Nanobody design against subtilisin-chymotrypsin inhibitor-2A

Target, subtilisin-chymotrypsin inhibitor-2A from Aegilops tauschii: MSTGKTSWPELVGTQTNPGLVIINHDRPDLQIVLLQVGTTVSPPGYHAERVAVFFDEQTGLIAAVPAVG

Starting nanobody: DVQLVESGGGLVQAGGSLRVSCAASGRTEYILTMGWFRQAPGKEREFVAAIDFLGGRTYYADSVKGRFTISRDSAKNTVYLQMNSLKPEDTAVYYCAASHVFSSKGRLREDEVDYWGQGTQVTVSS

The two are predicted to dock like this:
Amino acid sequence: MSTGKTSWPELVGTQTNPGLVIINHDRPDLQIVLLQVGTTVSPPGYHAERVAVFFDEQTGLIAAVPAVG
Amino acid sequence: DVQLVESGGGLVQAGGSLRVSCAASGRTEYILTMGWFRQAPGKEREFVAAIDFLGGRTYYADSVKGRFTISRDSAKNTVYLQMNSLKPEDTAVYYCAASHVFSSKGRLREDEVDYWGQGTQVTVSS
């Protein structure tokens, strides 16, 4: 069904808000969850409709690879 | 870490208008969606309206479409719900909600809400 992008390794270390815009542009069908790095996404497990974005609130930068799941 | 404070509730006659507001403070940079839910006595809390912080898109429950308008003042971290053509069925406690979740295709679900306000009463007399 979807052949869209599922991972954004290029966004690690970039500014969070521009990164969210890129993810939404690439995959407007996905739910984006914005989380502080070091926390866990809920609900647990793989979710094909979700991309968790972990950022470091001290730097304002994306701190882990955003990926579908 | 995020506090939501509602204001603007009250008593209004059917057909009238009322505007409620919600001011967010604290760690607001995580918030991607804000909105409103309401709960009438003896009923489950239900979604009313939401606005996302990426595109500024608005979402409404069918029961309020065309009558209610949600808007945001991003400089003040404040969200407003303008309620027009009020009906007695709109009587409820209105809760401000904020979420770390964004979806361009969906309403805000209650299980996605990370922060709730204390609620403001809206009463519509017939």

The site spans a target helix bearing L20 and N24, a strand running through Q31 to L34, and nearby F55 and E57. The nanobody's CDR3 pairs backbones with the strand, CDR2 touches the helix, and CDR1 reaches across both to F55 and E57. Every structure and outcome here is inferred by computation, and none is measured.

Numbering is sequential along each chain, without antibody conventions. Residues belong to the binder unless marked as the target's. Each trial modifies the incumbent, the leading design at that point, and is judged against it.

1. What do G55I in CDR2 and V101I in CDR3 do? They are predicted to boost binding, and both enter the incumbent. I101 lies against target Q31 and V33, as valine did. I55 grazes target N24, where glycine had no lasting contact, and neighbouring L54 gains target V21. Fuller nonpolar coverage may explain the gain, though neither change is tested alone.

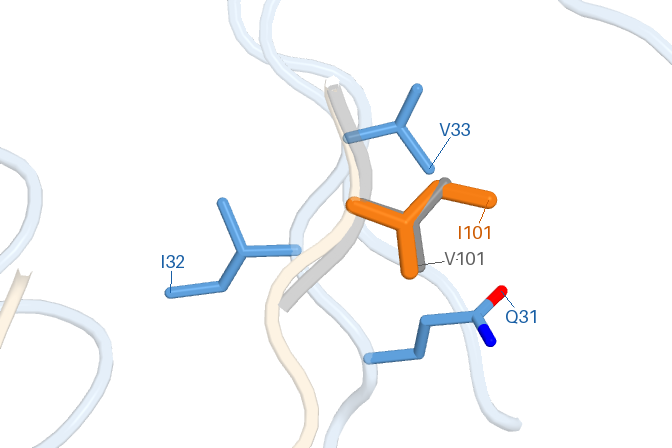
V101I beside target Q31, I32 and V33, with the old side chain gray, the new one orange and target residues blue. These views use one predicted model apiece and draw its polar contacts as dashes; the text counts only contacts that most of the models share.

2. How does the design respond to Y30T in CDR1 with I101L? The predicted effect is neutral, so the incumbent stays. T30 keeps tyrosine's contact with target F55 and adds target L34 and L35, while L101 keeps target Q31 but loses V33. A gain may offset a loss, or both changes may matter little.

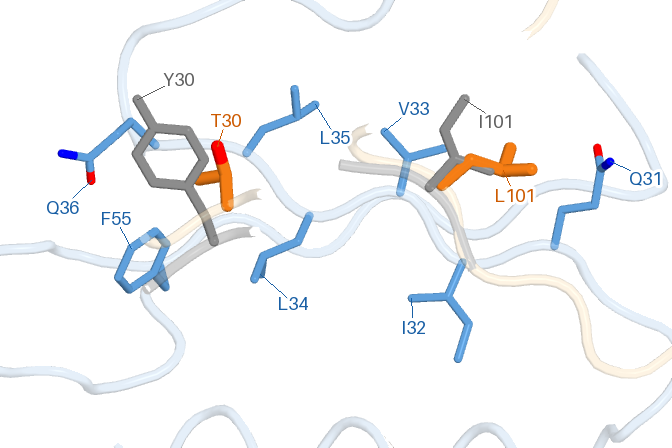
Y30T and I101L with target Q31 to Q36 and F55.

3. What follows from H100L and S104P, both in CDR3? The design is far more likely to bind, by the model, and becomes the incumbent. L100 keeps the backbone hydrogen bond to target L34. Position 104 trades serine's hydrogen bond to the target P28 backbone for a proline ring resting against target D29, L30 and Q31. In CDR1, E29 leaves target F55 and the like-charged E57 and forms a backbone hydrogen bond to target N17, while Y30 gains target T16. Proline may both fill space and stiffen the loop, but the credit belongs to the pair.

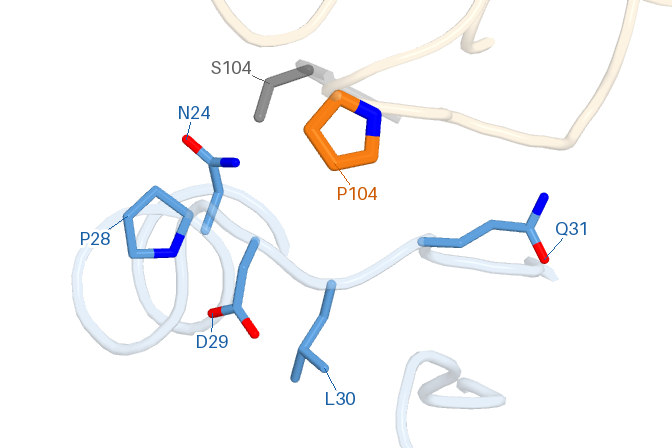
S104P with target N24 and P28 to Q31.

4. What happens with R27Y in CDR1 and L100V? This variant scores far below the incumbent and is dropped. Y27 still touches target E57 but lacks arginine's positive charge and its hydrogen bond to that residue's backbone. V100 preserves the backbone bond to target L34. E29 loses target N17, and Y30 slides from target T16 toward L35 and Q36, suggesting a displaced CDR1.

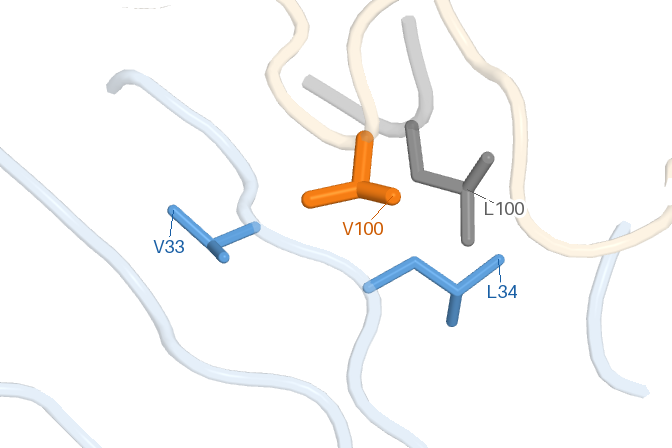
L100V beside target V33 and L34.

5. How do L32P in CDR1 and S103K in CDR3 fare? They are predicted to diminish binding sharply, and neither is kept. L32 bridges target L20 and L34, whereas proline reaches only L34. Serine's hydrogen bond to target Q31 gives way to a glancing lysine contact. E112 also loses target Q31, E29 loses target N17, and L54 loses target N24, so the disturbance extends well beyond the changed positions.

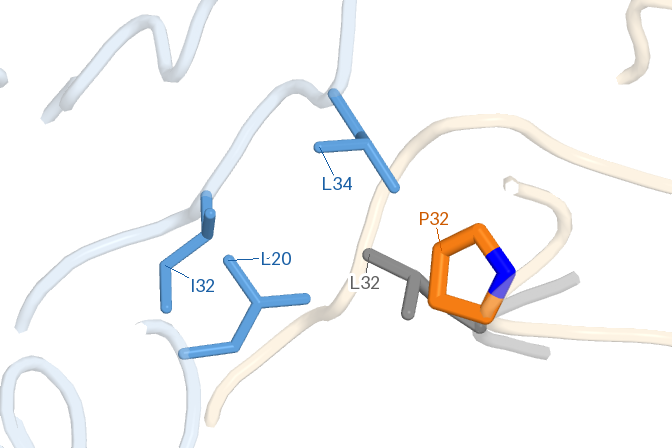
L32P with target L20, I32 and L34.

6. What about F102D with S103A? The predicted effect is strongly negative, and the incumbent stands. F102 had paired backbones with target I32 and leaned on it, while S103 hydrogen-bonded to target Q31. The variant cannot be placed reliably, so its contacts are unknown. Plausibly, a charged aspartate suits the nonpolar I32 poorly, and alanine has no hydroxyl to offer Q31.

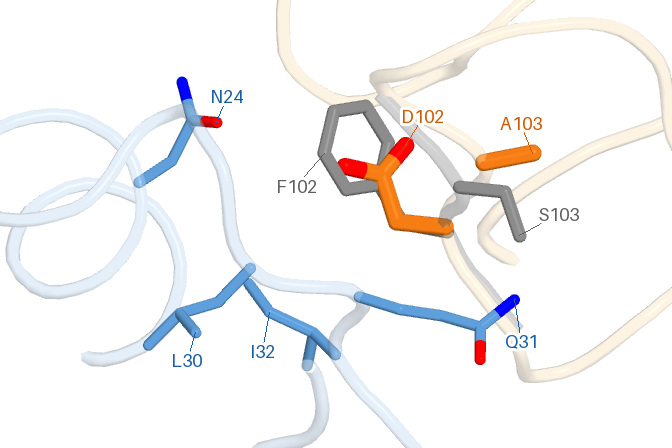
F102D and S103A with target N24, L30, Q31 and I32.

7. And if the same positions take F102L and S103R? The model makes this design much less likely to bind, so it is set aside. L102 retains both the backbone bond and the side-chain contact with target I32, but R103 only brushes target Q31. E29 loses target N17 and Y30 loses target T16. The missing serine hydrogen bond may contribute, as may the missing aromatic ring.

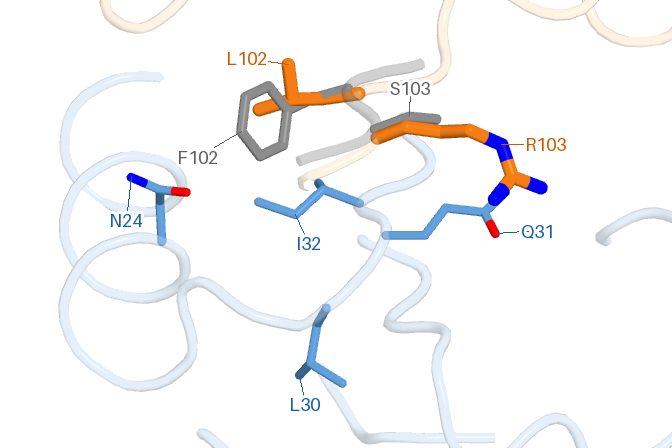
F102L and S103R with target N24, L30, Q31 and I32.

8. What comes of I31L in CDR1 with L100Y? The pair scores above the incumbent and replaces it. Y100 keeps the backbone bond to target L34 and now also rests against that leucine, while Y30 gains target N17. Position 31 makes no consistent target contact with either side chain. The broad tyrosine ring is the more visible explanation, though L31 could help indirectly by shaping CDR1.

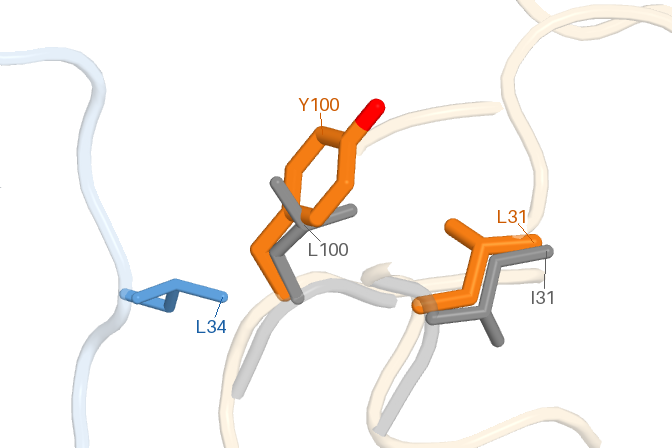
L100Y and I31L with target L34.

9. How do Y30L and CDR2's L54Y affect the design? Predicted binding falls steeply, and both are discarded. In the incumbent, Y30 spans target T16, N17, L34 and F55, and L54 fits against L20, V21 and N24 on the target helix. The variant's position is uncertain. Leucine may underfill the first spot, or tyrosine may crowd the second.

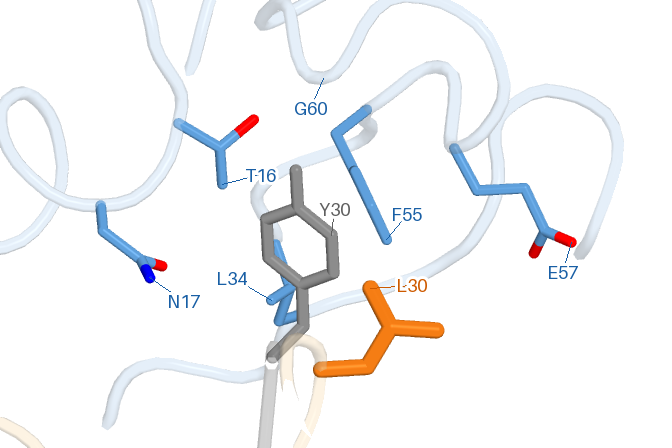
Y30L with target T16, N17, L34, F55, E57 and G60, the variant laid onto the earlier design's pose.

10. What is the effect of R27Y with L32K? It is strongly negative in the model, leaving the incumbent in place. R27 had a salt bridge to target E57, and L32 lay against target L20. No dependable arrangement emerges for the variant. The likely costs are removing a charge that has a partner and adding one beside a nonpolar surface.

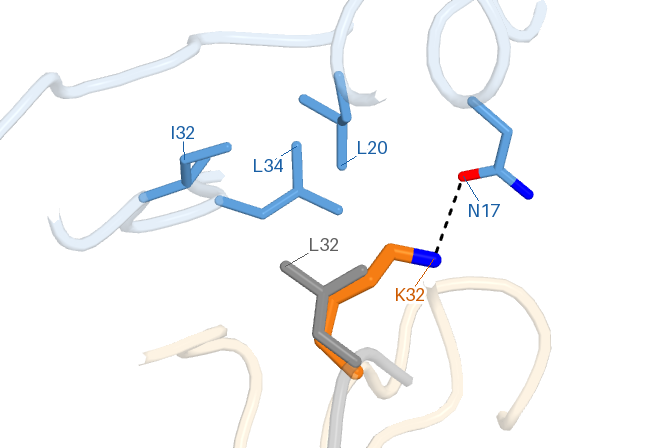
L32K with target N17, L20, I32 and L34.

11. Where do Y100F and S103Y lead? This design is less likely to bind, by the model, and is not kept. F100 holds the backbone bond to target L34 but loses the side-chain contact, and Y30 loses target N17. Y103 hardly meets target Q31, despite carrying a hydroxyl as serine does. Position 103 may need its hydroxyl close to the backbone, although Y100F could share the blame.

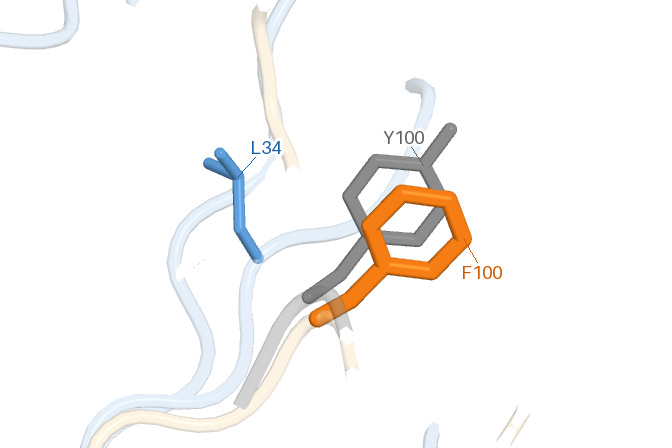
Y100F beside target L34.

12. What do Y30I and P104I bring? They are predicted to diminish binding greatly, and the incumbent remains. They replace the tyrosine spanning target T16, N17, L34 and F55 and the proline nestled against target P28 through Q31. The model finds no trustworthy placement, so new contacts cannot explain the result. Isoleucine is nonpolar, but offers neither tyrosine's reach nor proline's backbone constraint.

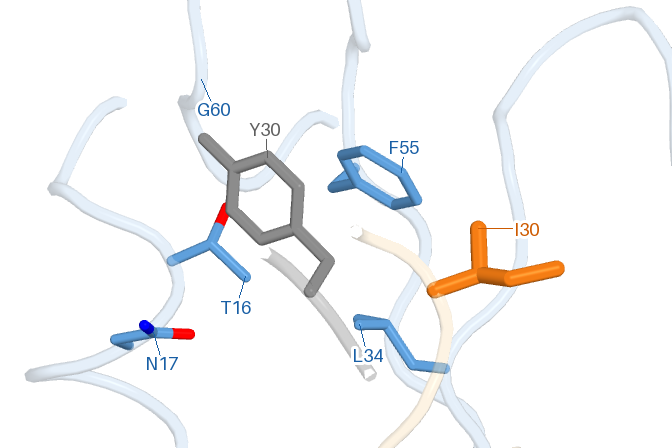
Y30I with target T16, N17, L34, F55 and G60.

13. How does R27P combine with I101L? The variant scores well below the incumbent and goes no further. P27 scarcely reaches target E57, and the salt bridge disappears. E29 and Y30 both lose target N17, and F102 loses target N24, though L32 gains target L34. L101 keeps target Q31 and V33 and was part of the neutral trial 2, which makes R27P the likelier cause.

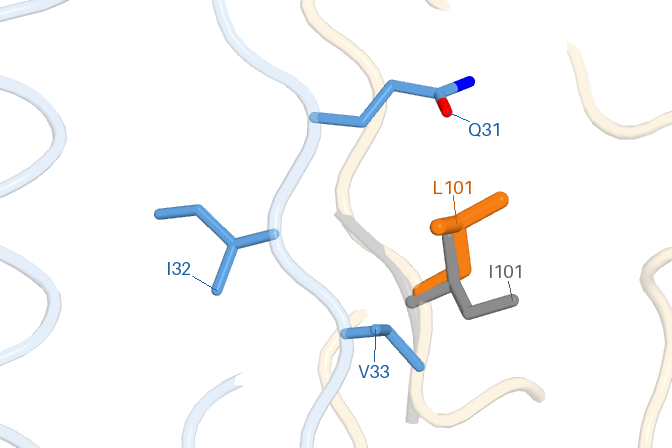
I101L beside target Q31, I32 and V33.

14. What results from Y30D with F102L? A large drop in predicted binding follows, so neither is carried forward. Of tyrosine's partners, D30 retains only target F55. L102 keeps its backbone bond to target I32 but loses side-chain contact with both target I32 and N24. L32 gains target L34, while E29 loses target N17. Both smaller side chains seem to leave surface uncovered.

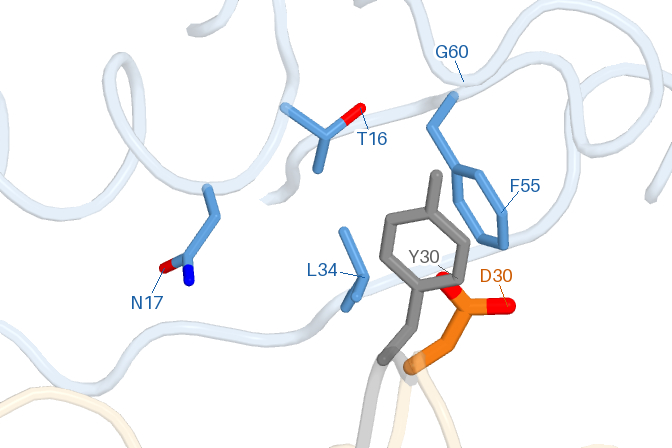
Y30D with target T16, N17, L34, F55 and G60.

15. And Y30L with F102L? The predicted effect is heavily negative, and the incumbent is unchanged. L30 covers target T16, L34 and F55, missing only N17. L102 again keeps the backbone bond while losing side-chain contact with target N24 and I32, and S103 loses its hydrogen bond to target Q31. With position 30 largely preserved, suspicion falls on F102L, though it is never tested alone.

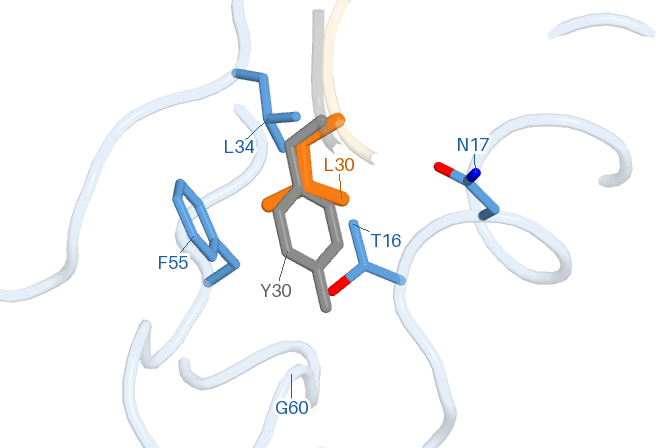
Y30L with target T16, N17, L34, F55 and G60.

16. What does Y30L do alongside Y100H? Together they score far below the incumbent, which is retained. L30 keeps target F55 but moves from target T16, N17 and L34 to L35. H100 holds the backbone bond to target L34 without tyrosine's side-chain contact. E29 shifts from target N17 back to F55, and L32 gains target I32 and L34. CDR1 appears to settle differently, and its new contacts do not seem to compensate.

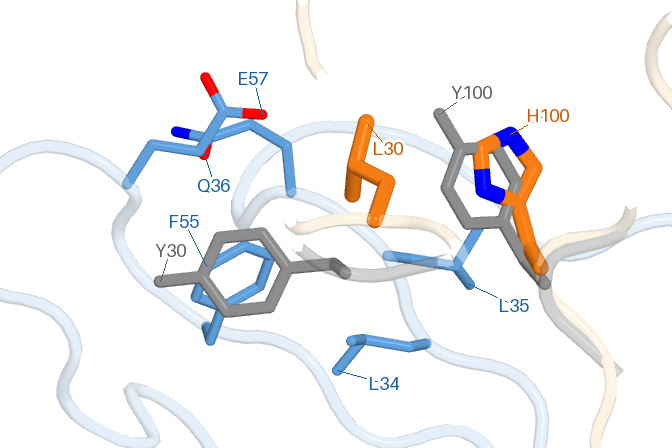
Y30L and Y100H with target L34, L35, Q36, F55 and E57, the old binder laid onto the new pose.

The overall best design comes from trial 8 and carries I31L, G55I, H100Y, V101I and S104P. Its interface is confidently modelled, and it is predicted to be far more likely to bind than the start.

Final nanobody: DVQLVESGGGLVQAGGSLRVSCAASGRTEYLLTMGWFRQAPGKEREFVAAIDFLIGRTYYADSVKGRFTISRDSAKNTVYLQMNSLKPEDTAVYYCAASYIFSPKGRLREDEVDYWGQGTQVTVSS

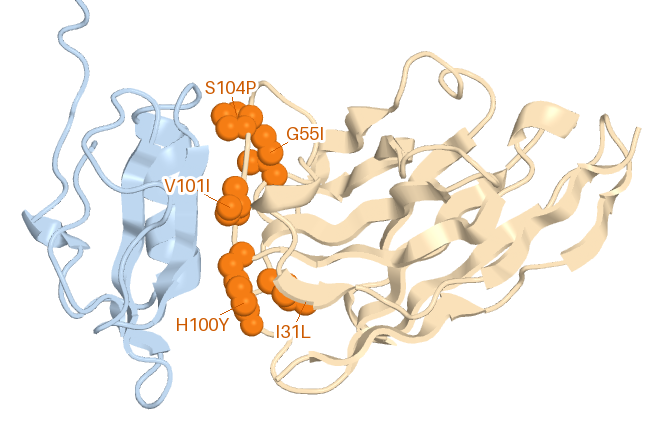
The whole final complex, with the target pale blue, the binder pale orange and side chains that differ from the start as orange spheres.

The predictions favor a CDR3 that pairs backbones with the target strand, position 100 to target L34 and position 102 to target I32. Those bonds persist in many losing variants, so side chains appear to matter too. The favored set is tyrosine at 100, a branched nonpolar residue at 101 over target V33, phenylalanine at 102 against target N24 and I32, a small hydrogen-bonding serine at 103, and proline at 104 against the target's P28 to Q31 stretch. E112 joins S103 in bonding to target Q31.

Around this core, the predictions favor arginine at 27 for target E57, leucines at 32 and 54 against the target helix, and a CDR1 seated so that E29 bonds to target N17. Tyrosine at 30 spans helix and strands, although threonine was tolerated in an earlier design. Because changes came in pairs, individual preferences remain inferences. The patterns to avoid are losing the charge at 27, placing charge at 30, 32 or 102, shrinking F102, putting proline at 27 or 32, and adding bulk at 103 or an aromatic ring at 54.